Designing a minibinder against a pentapeptide repeat protein

The binder covers the C-terminal end of the target sequence, where a short strand leads through a loop into a small, largely hydrophobic helix followed by an arginine. The target is a pentapeptide repeat-containing protein from Candidatus Uhrbacteria, or possibly one domain of it.

Target sequence: MIIPTERLVSLRALCQMVIRLGGWRKVIEQYRATHKGPPDLSYLDVSESGMTQMGFDAYDDHVRLTLRCFDAADLRNAILDYAYIPEGSFKAANLDRAQCRQTNFSGSSFIQASLHKTDVREAIFLDVRFSGTEIAYLIR

Starting binder: GMSLEEAIKELAKDVMEDRGMTFEGVELDPDDISTEGLEELKEIAEERGKERIAEIIDEEIERRRRQ

Backbone model:
Amino acid sequence: MIIPTERLVSLRALCQMVIRLGGWRKVIEQYRATHKGPPDLSYLDVSESGMTQMGFDAYDDHVRLTLRCFDAADLRNAILDYAYIPEGSFKAANLDRAQCRQTNFSGSSFIQASLHKTDVREAIFLDVRFSGTEIAYLIR
Amino acid sequence: GMSLEEAIKELAKDVMEDRGMTFEGVELDPDDISTEGLEELKEIAEERGKERIAEIIDEEIERRRRQ
């Protein structure tokens, strides 16, 4: 998959803020305060390969874990289409009405997450954890 | 017999694979599913002809109602 150059520059800038602020929660909060549209994280690739492509040290544990940390993030209506977030943490995140088309969540955790009306068409839920609260809404 | 956890995972896998999605190796705790959520899952199982799964889910719903 070829990612547009402008997209990669935007994603790199967001990821730099994520490292500085300690996770996606504060970055998304700041994004919502400064933008009218939903957060656009489409094509975000925080695998080791994607991190390296953006210029981060994917083998630094702090970098790797922080770029995959969406704990408590307000991702309502966010666009995550085509993102690759392996071993991500979405603990207590709100993904209600988010667009997650063809999003790869392999190894991720959604414990206490909210997934009401989340668009998960063609998403990958391989080796994922739920606290069990939202499975009915996912398969409806 | 099949546990409640296994029944719910089998139902979810069936629905998601039928829709072209990947649902494999998933972990969940049925104790975290509300009785209302179990009723939704039972209805889905019945609609798909999964009578054994529906029965397992119904047994847990009835167990909760007797408390």

The 67-residue binder pairs its own strand with the target's and rests two helices against the target's helix. Below, residues numbered above 100 belong to the target, and all others to the binder. All structures and outcomes are computed, and none has been tested experimentally.

Round 1. Problem: Asp32, in a binder loop, rests against the target's Ser131. What happens to binding in the D32N variant? Solution: It likely stays put, and the starting design remains the running best. Asn32 keeps the same contact, which suggests that the negative charge matters little here.

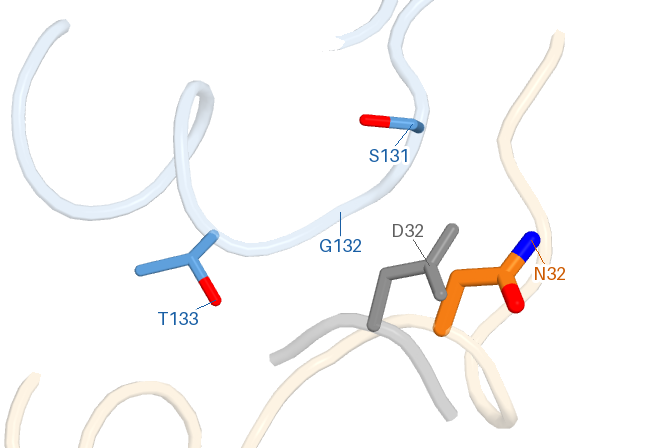
D32N near target Ser131, Gly132 and Thr133, with the old side chain gray, the new one orange and the target's residues blue. Only one of the repeated predictions is pictured each time, with dashes for its possible hydrogen bonds; only those that persist from model to model count as bonds in the text.

Round 2. Problem: In the binder's first helix, Ile8 grazes Ile135 and Val15 sits against Ile139. Is there reason to worry about I8E/V15I? Solution: Yes, binding is predicted to worsen, and the pair is dropped. The variant cannot be placed reliably on the target, so contacts offer no explanation. A charge at a hydrophobic position is one possible cause.

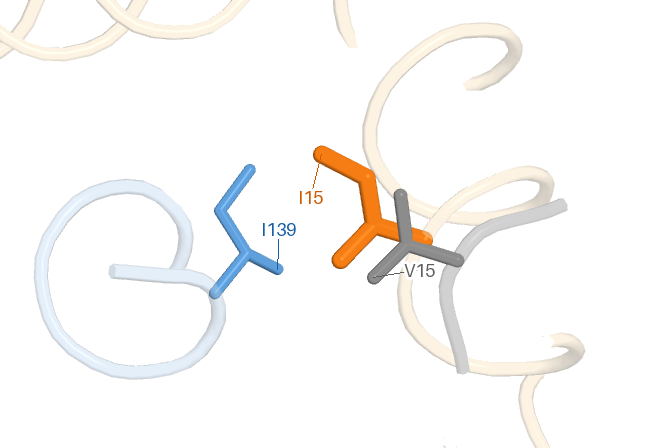
V15I beside target Ile139.

Round 3. Problem: Loop residue Ile33 contacts Gly132, while Ile44, in the second helix, meets Ile139 and Arg140. Would I33V/I44K strengthen the binder's grip? Solution: No, predicted binding stays roughly where it was, and neither substitution is kept. Val33 only brushes Glu134 and Ile135, Lys44 only brushes Ile139 and Arg140, and Ala12 loses Ile135. The weakened contacts seem dispensable in this design.

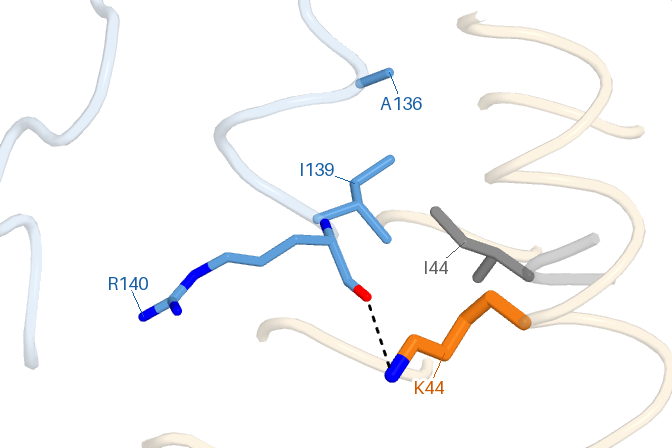
I44K with target Ala136, Ile139 and Arg140.

Round 4. Problem: Phe23, on the binder's strand, leans on Ile135, and loop residue Ile33 contacts Gly132. What happens to binding with F23W/I33Q? Solution: It likely rises sharply, and this becomes the running best. Trp23 nestles against Phe125, Phe130 and Leu138, while Gln33 hydrogen-bonds to the backbone of Thr133 and Ile135. Asp32 shifts from Ser131 to bond with the Gly132 backbone, and Val26 reaches Phe125, though Leu11 and Ala12 lose contacts. The larger ring plausibly fills a hydrophobic patch while the amide satisfies exposed backbone, but their contributions cannot be separated.

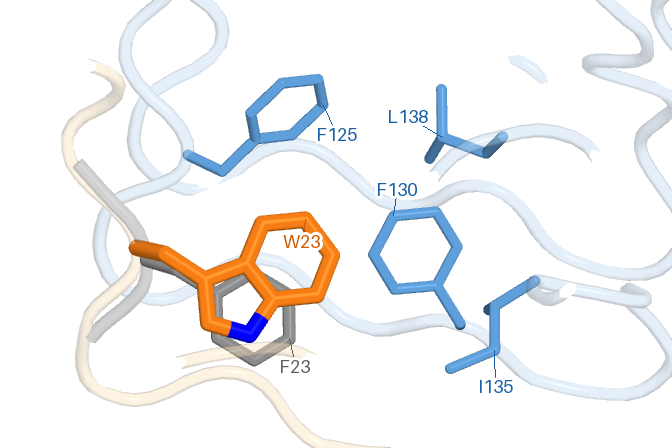
F23W among target Phe125, Phe130, Ile135 and Leu138.

Round 5. Problem: Loop residue Ser34 hydrogen-bonds to Glu134 through both backbone and side chain, and Glu47, in the second helix, forms a salt bridge with Arg140. Should S34G/E47N cause concern? Solution: No, it is predicted to leave binding alone, and the running best stands. Gly34 keeps the backbone bond, Asn47 has no lasting contact, and Glu43 also loses its bridge to Arg140. These side-chain interactions may be worth little because water competes for them.

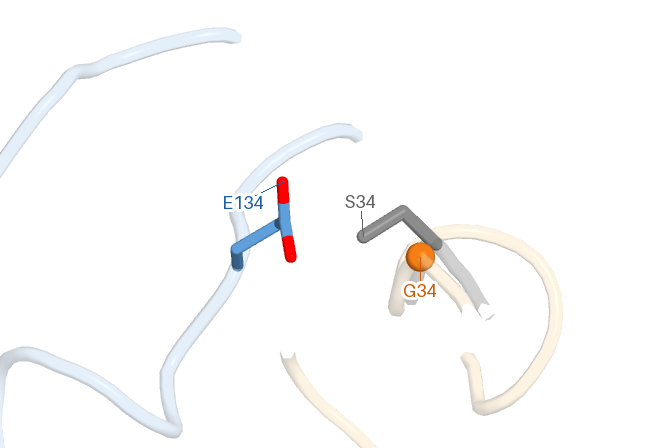
S34G beside target Glu134.

Round 6. Problem: Loop residue Asp32 now lies against Gly132 and hydrogen-bonds to its backbone. Would D32S tighten the grip? Solution: Yes, predicted binding strengthens, and Ser32 joins the running best. It makes the same contacts, while Met21 loses Glu122, so the contacts do not explain the gain. Since asparagine made no difference earlier, serine's compact shape may matter more than the removal of charge.

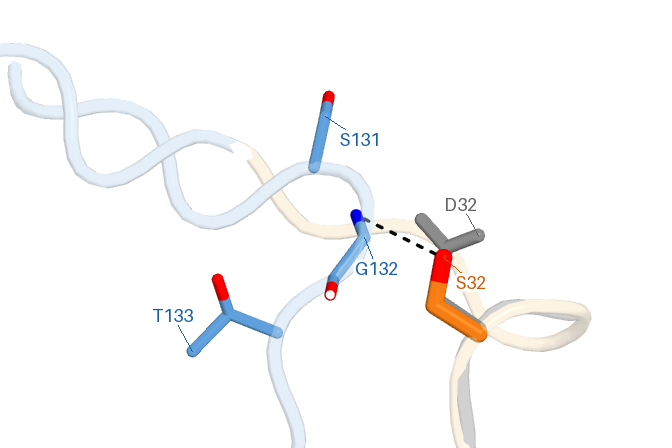
D32S near target Ser131, Gly132 and Thr133.

Round 7. Problem: Arg19, in the first helix, hydrogen-bonds to the Ile139 backbone, and loop residue Gly25 skims Asp127 and Val128. How does binding respond to R19W/G25N? Solution: It likely falls steeply, and the pair is discarded. Trp19 meets Leu138, Ile139 and Arg140, Asn25 bonds to Asp127, Met16 gains Leu138, and Met21 loses Ala123. The new contacts may not repay the lost arginine bond, or the indole may crowd Met16, a helical turn away.

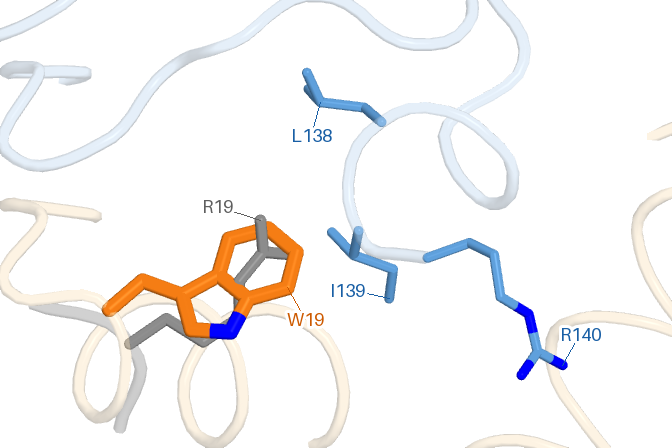
R19W with target Leu138, Ile139 and Arg140.

Round 8. Problem: Arg19 still bonds to the Ile139 backbone, and loop residue Leu28 lightly contacts Phe130 and Ile135. Is R19W/L28I a risk to binding? Solution: Yes, binding is predicted to worsen greatly, so the running best stands. Trp19 lies against Ile139 and Arg140, and Ile28 against Ile135. Among other shifts, Met16 again gains Leu138 and Met21 loses Ala123. The two setbacks share Trp19, suggesting that it fits these surroundings poorly.

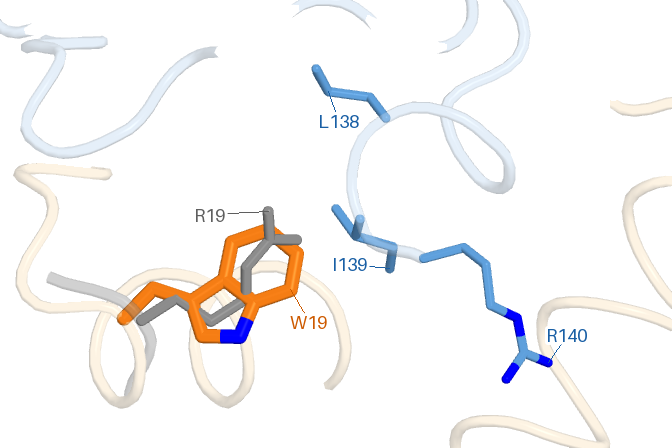
R19W beside target Leu138, Ile139 and Arg140.

Round 9. Problem: Met16, in the first helix, touches Ile139, and loop residue Gly25 skims Asp127 and Val128. Would M16A/G25N strengthen the hold? Solution: Yes, computed binding improves, and both substitutions are carried forward. Ala16 makes no lasting contact, while Asn25 hydrogen-bonds to Asp127. Arg19 adds bonds to the backbone of Glu122 and Leu138, and Leu11 regains Ile139, though Met21 and Glu24 shed some contacts. A smaller residue 16 may let the helix settle, and Asn25 may reinforce the neighboring strand pairing, but neither is tested alone.

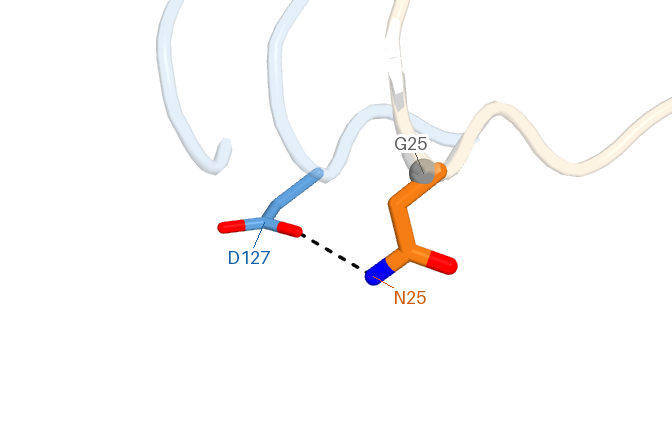
G25N beside target Asp127.

Round 10. Problem: Loop residue Gly20 grazes Glu122, and strand residue Glu24 pairs its backbone with Phe125 and Asp127. What does G20A/E24P do to binding? Solution: It likely drops a long way, and the pair is set aside. Ala20 brushes Glu122 and Ala123. Pro24 touches Leu126 and keeps the Asp127 bond but loses the one to Phe125. Proline has no backbone NH to donate, so interrupted strand pairing is the probable cause, though losing the flexible Gly20 could contribute.

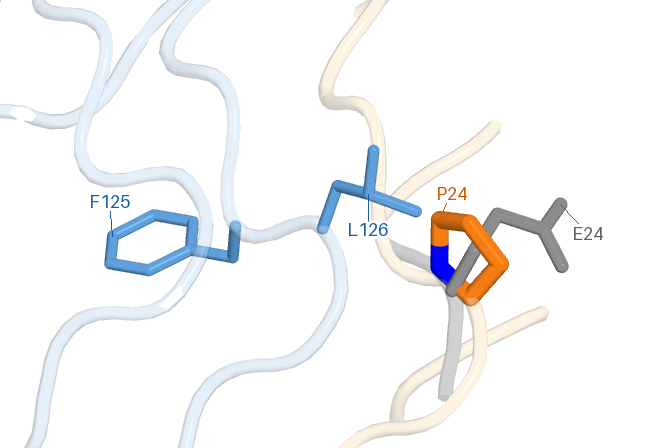
E24P opposite target Phe125 and Leu126.

Round 11. Problem: Loop residue Glu27 pairs its backbone with Val128 and Phe130 and lies along Arg129, while Leu41, in the second helix, contacts Ala136 and Ile139. Is there reason to worry about E27V/L41I? Solution: Yes, binding is predicted to be much weaker, and neither is kept. Val27 preserves the glutamate's contacts, but Ile41 and Ala12 lose Ile139, Ile8 loses Ile135, and Glu40 loses Tyr137. Despite a new backbone bond from Asp29 to Phe130, looser helix packing may be costly, as may removing a negative charge beside Arg129.

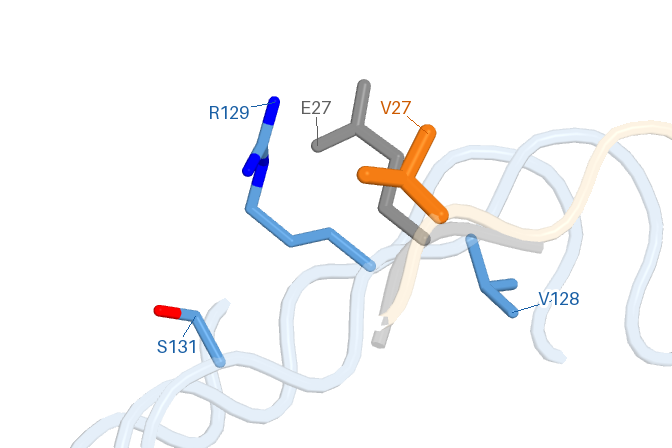
E27V near target Val128, Arg129 and Ser131.

Round 12. Problem: Val15, in the first helix, touches Ile139, and loop residue Met21 contacts Val120 and Phe125. Would V15M/M21L improve the grip? Solution: No, the modeled grip weakens, and the running best is unchanged. Met15 still meets Ile139, while Leu21 trades Phe125 for Arg121 and Glu122. Ile8 and Leu11 lose contacts, and Arg19 loses its Glu122 bond. Extra bulk at position 15 may displace the helix, which would also fit round 2, though neither round isolates it.

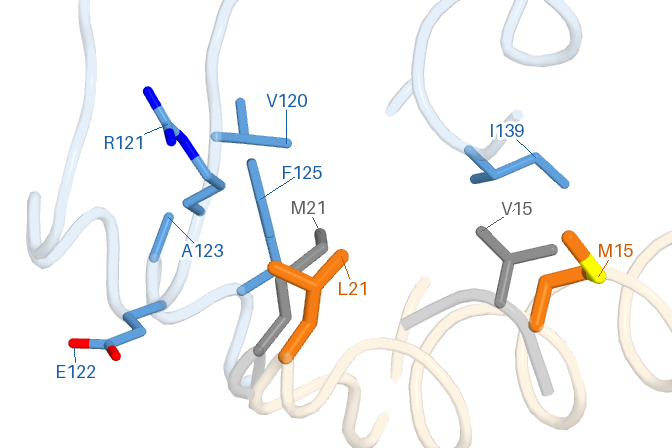
V15M/M21L with target Val120, Arg121, Glu122, Phe125 and Ile139.

Round 13. Problem: Strand residue Glu24 pairs with Phe125 and Asp127, and Ile44, in the second helix, meets Ile139 and Arg140. What happens to binding in the E24D/I44Y variant? Solution: It likely stays level, and the pair is not adopted. Asp24 retains both backbone bonds, and Tyr44 adds a hydrogen bond to the Ala136 backbone. However, Ile8, Leu11 and Ala12 lose contacts, so gains and losses may cancel.

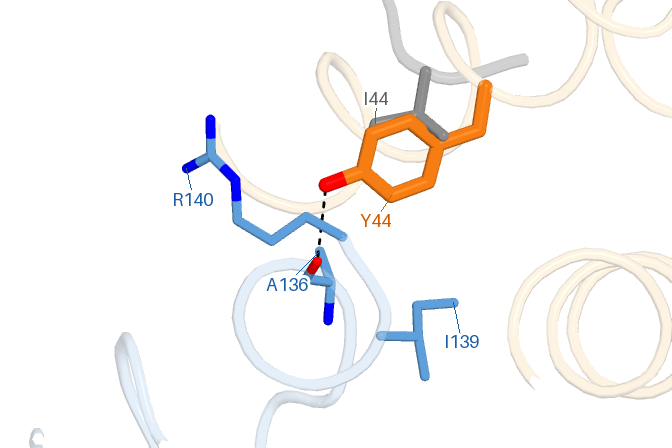
I44Y with target Ala136, Ile139 and Arg140.

Round 14. Problem: Loop residue Asn25 hydrogen-bonds to Asp127, and Gly37, in the second helix, lies just within reach of Glu134, Ala136 and Tyr137. Should N25H/G37W cause concern? Solution: Yes, a large loss of binding is predicted, and both are dropped. His25 keeps the Asp127 bond, Trp37 presses against the glycine's neighbors and bonds to Glu134, and Glu40 loses its packing with Arg140. Contacts alone do not explain so large a loss, but the indole may be too bulky for the gap.

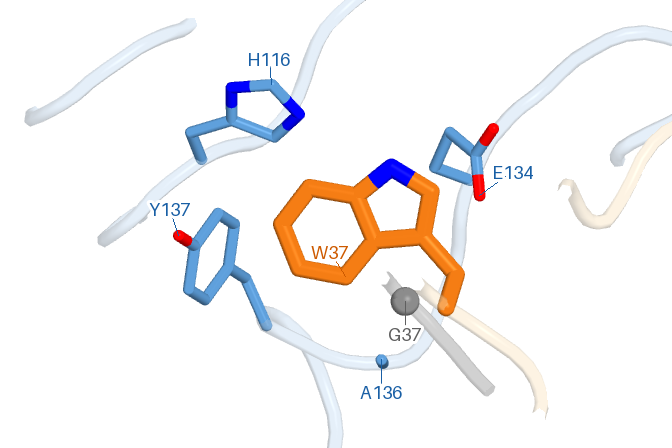
G37W among target His116, Glu134, Ala136 and Tyr137.

Round 15. Problem: In the loop after the binder's strand, Val26 contacts Val128 and Phe130, and Ser32 bonds to the Gly132 backbone. Would V26A/S32G strengthen the hold? Solution: No, it is expected to weaken, and the running best stands. Ala26 retains only Phe130, and Gly32 merely skims Gly132, Thr133 and Glu134. Reduced hydrophobic contact, the missing hydrogen bond and a floppier loop could each contribute.

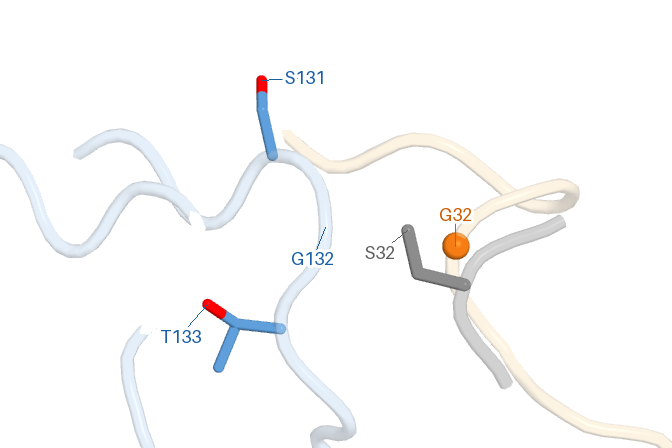
S32G near target Ser131, Gly132 and Thr133.

Round 16. Problem: Strand residue Thr22 pairs its backbone with Ala123 and Phe125 and touches Ile124. How does binding respond to T22M? Solution: It likely stays put, so Thr22 remains. Met22 keeps those interactions and reaches Leu126, while Val26 gains Phe125. This position seems to contribute mainly through its backbone.

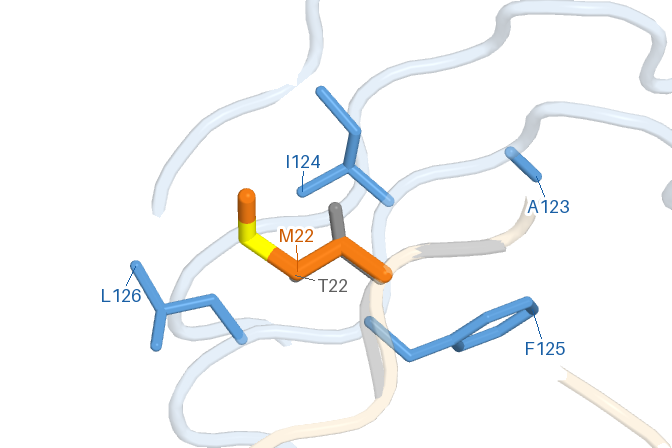
T22M opposite target Ala123, Ile124, Phe125 and Leu126.

Round 17. Problem: Arg19, in the first helix, touches Arg121 and Ile139 and bonds to the backbone of Glu122, Leu138, Ile139 and Arg140. Glu59, in the third helix, has no lasting target contact. Is R19W/E59R a risk to binding? Solution: No, it is predicted to enhance binding, and this becomes the running best. Trp19 keeps the Glu122 backbone bond and lies against Val120, Leu138, Ile139 and Arg140. Unlike in rounds 7 and 8, position 16 is alanine, which may leave room for the ring. Arg59 makes no stable contact, though an indirect effect remains possible.

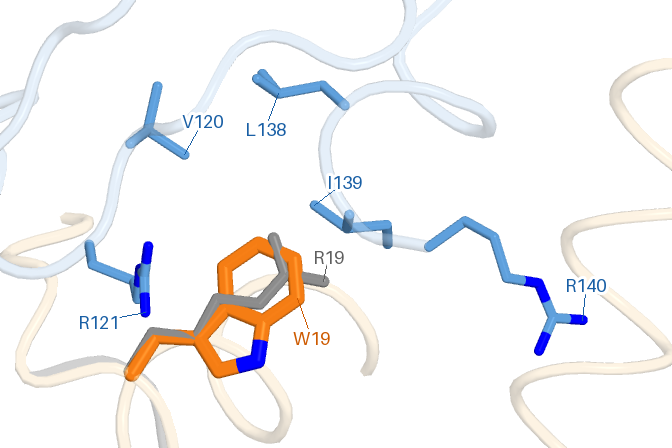
R19W among target Val120, Arg121, Leu138, Ile139 and Arg140.

Round 18. Problem: Trp19 spans from Val120 to the target's C-terminus, and loop residue Met21 contacts Val120 and Phe125. Would W19V/M21W tighten the grip? Solution: No, the predicted grip is far weaker, and the pair is discarded. Val19 loses steady contact with the target. Trp21 bonds to the Val120 backbone and reaches Arg121, Leu138 and Ile139, but gives up Phe125. A ring at position 21 apparently cannot replace the combination of Trp19 and Met21.

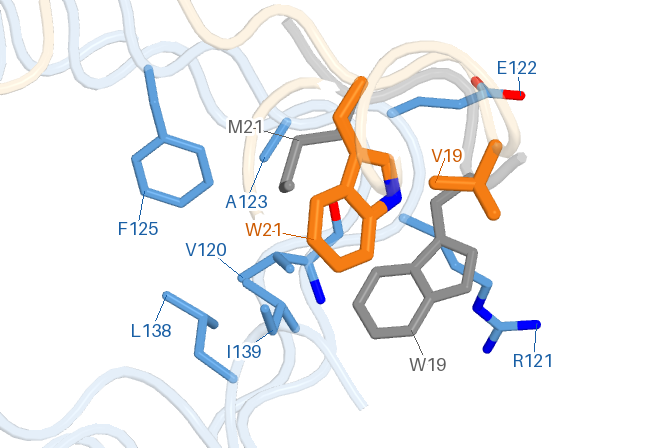
W19V/M21W with target Val120, Arg121, Glu122, Phe125, Leu138 and Ile139.

The best design overall comes from round 17 and carries M16A/R19W/F23W/G25N/D32S/I33Q/E59R. It is predicted to bind far better than the start, with a confidently modeled interface.

Final binder: GMSLEEAIKELAKDVAEDWGMTWENVELDPDSQSTEGLEELKEIAEERGKERIAEIIDREIERRRRQ

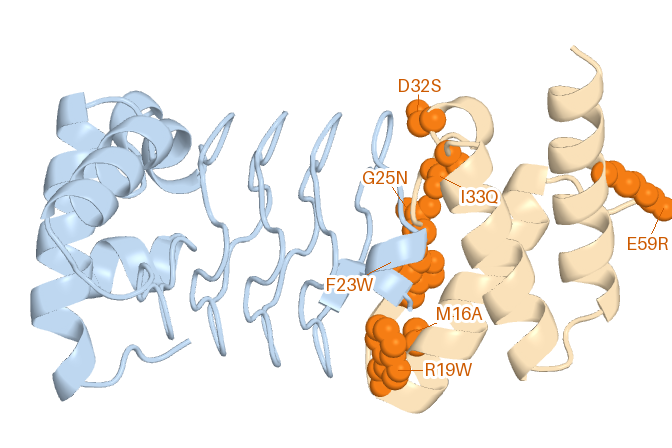
The final complex, with the target pale blue, the binder pale orange and the side chains that differ from the start as orange spheres.

The predictions favor a binder that pairs its backbone with the target from Ala123 to Phe130, through positions 22, 24 and 27. Side chains at 22 and 24 can vary if those bonds survive. Beside this pairing, they favor Trp23 against Phe125, Phe130 and Leu138, flanked by hydrophobic Met21 and Val26. Tryptophan at 19 is favored only in a design that also has a small residue at 16. Neutral polar side chains suit the target's loop, with Asn25 at Asp127, Ser32 at Gly132, and Gln33 at the backbone of Thr133 and Ile135. Ile8, Val15 and Leu41 cover Ile135, Ala136 and Ile139, whereas position 44 and the salt bridges from 43 and 47 appear more forgiving.

The predictions argue against proline at 24, charge at 8, added bulk at 15 or 37, trimming 26 and 32 together, and replacing Glu27 and Leu41 with beta-branched residues. These warnings come from paired substitutions, so the share of each position remains an inference.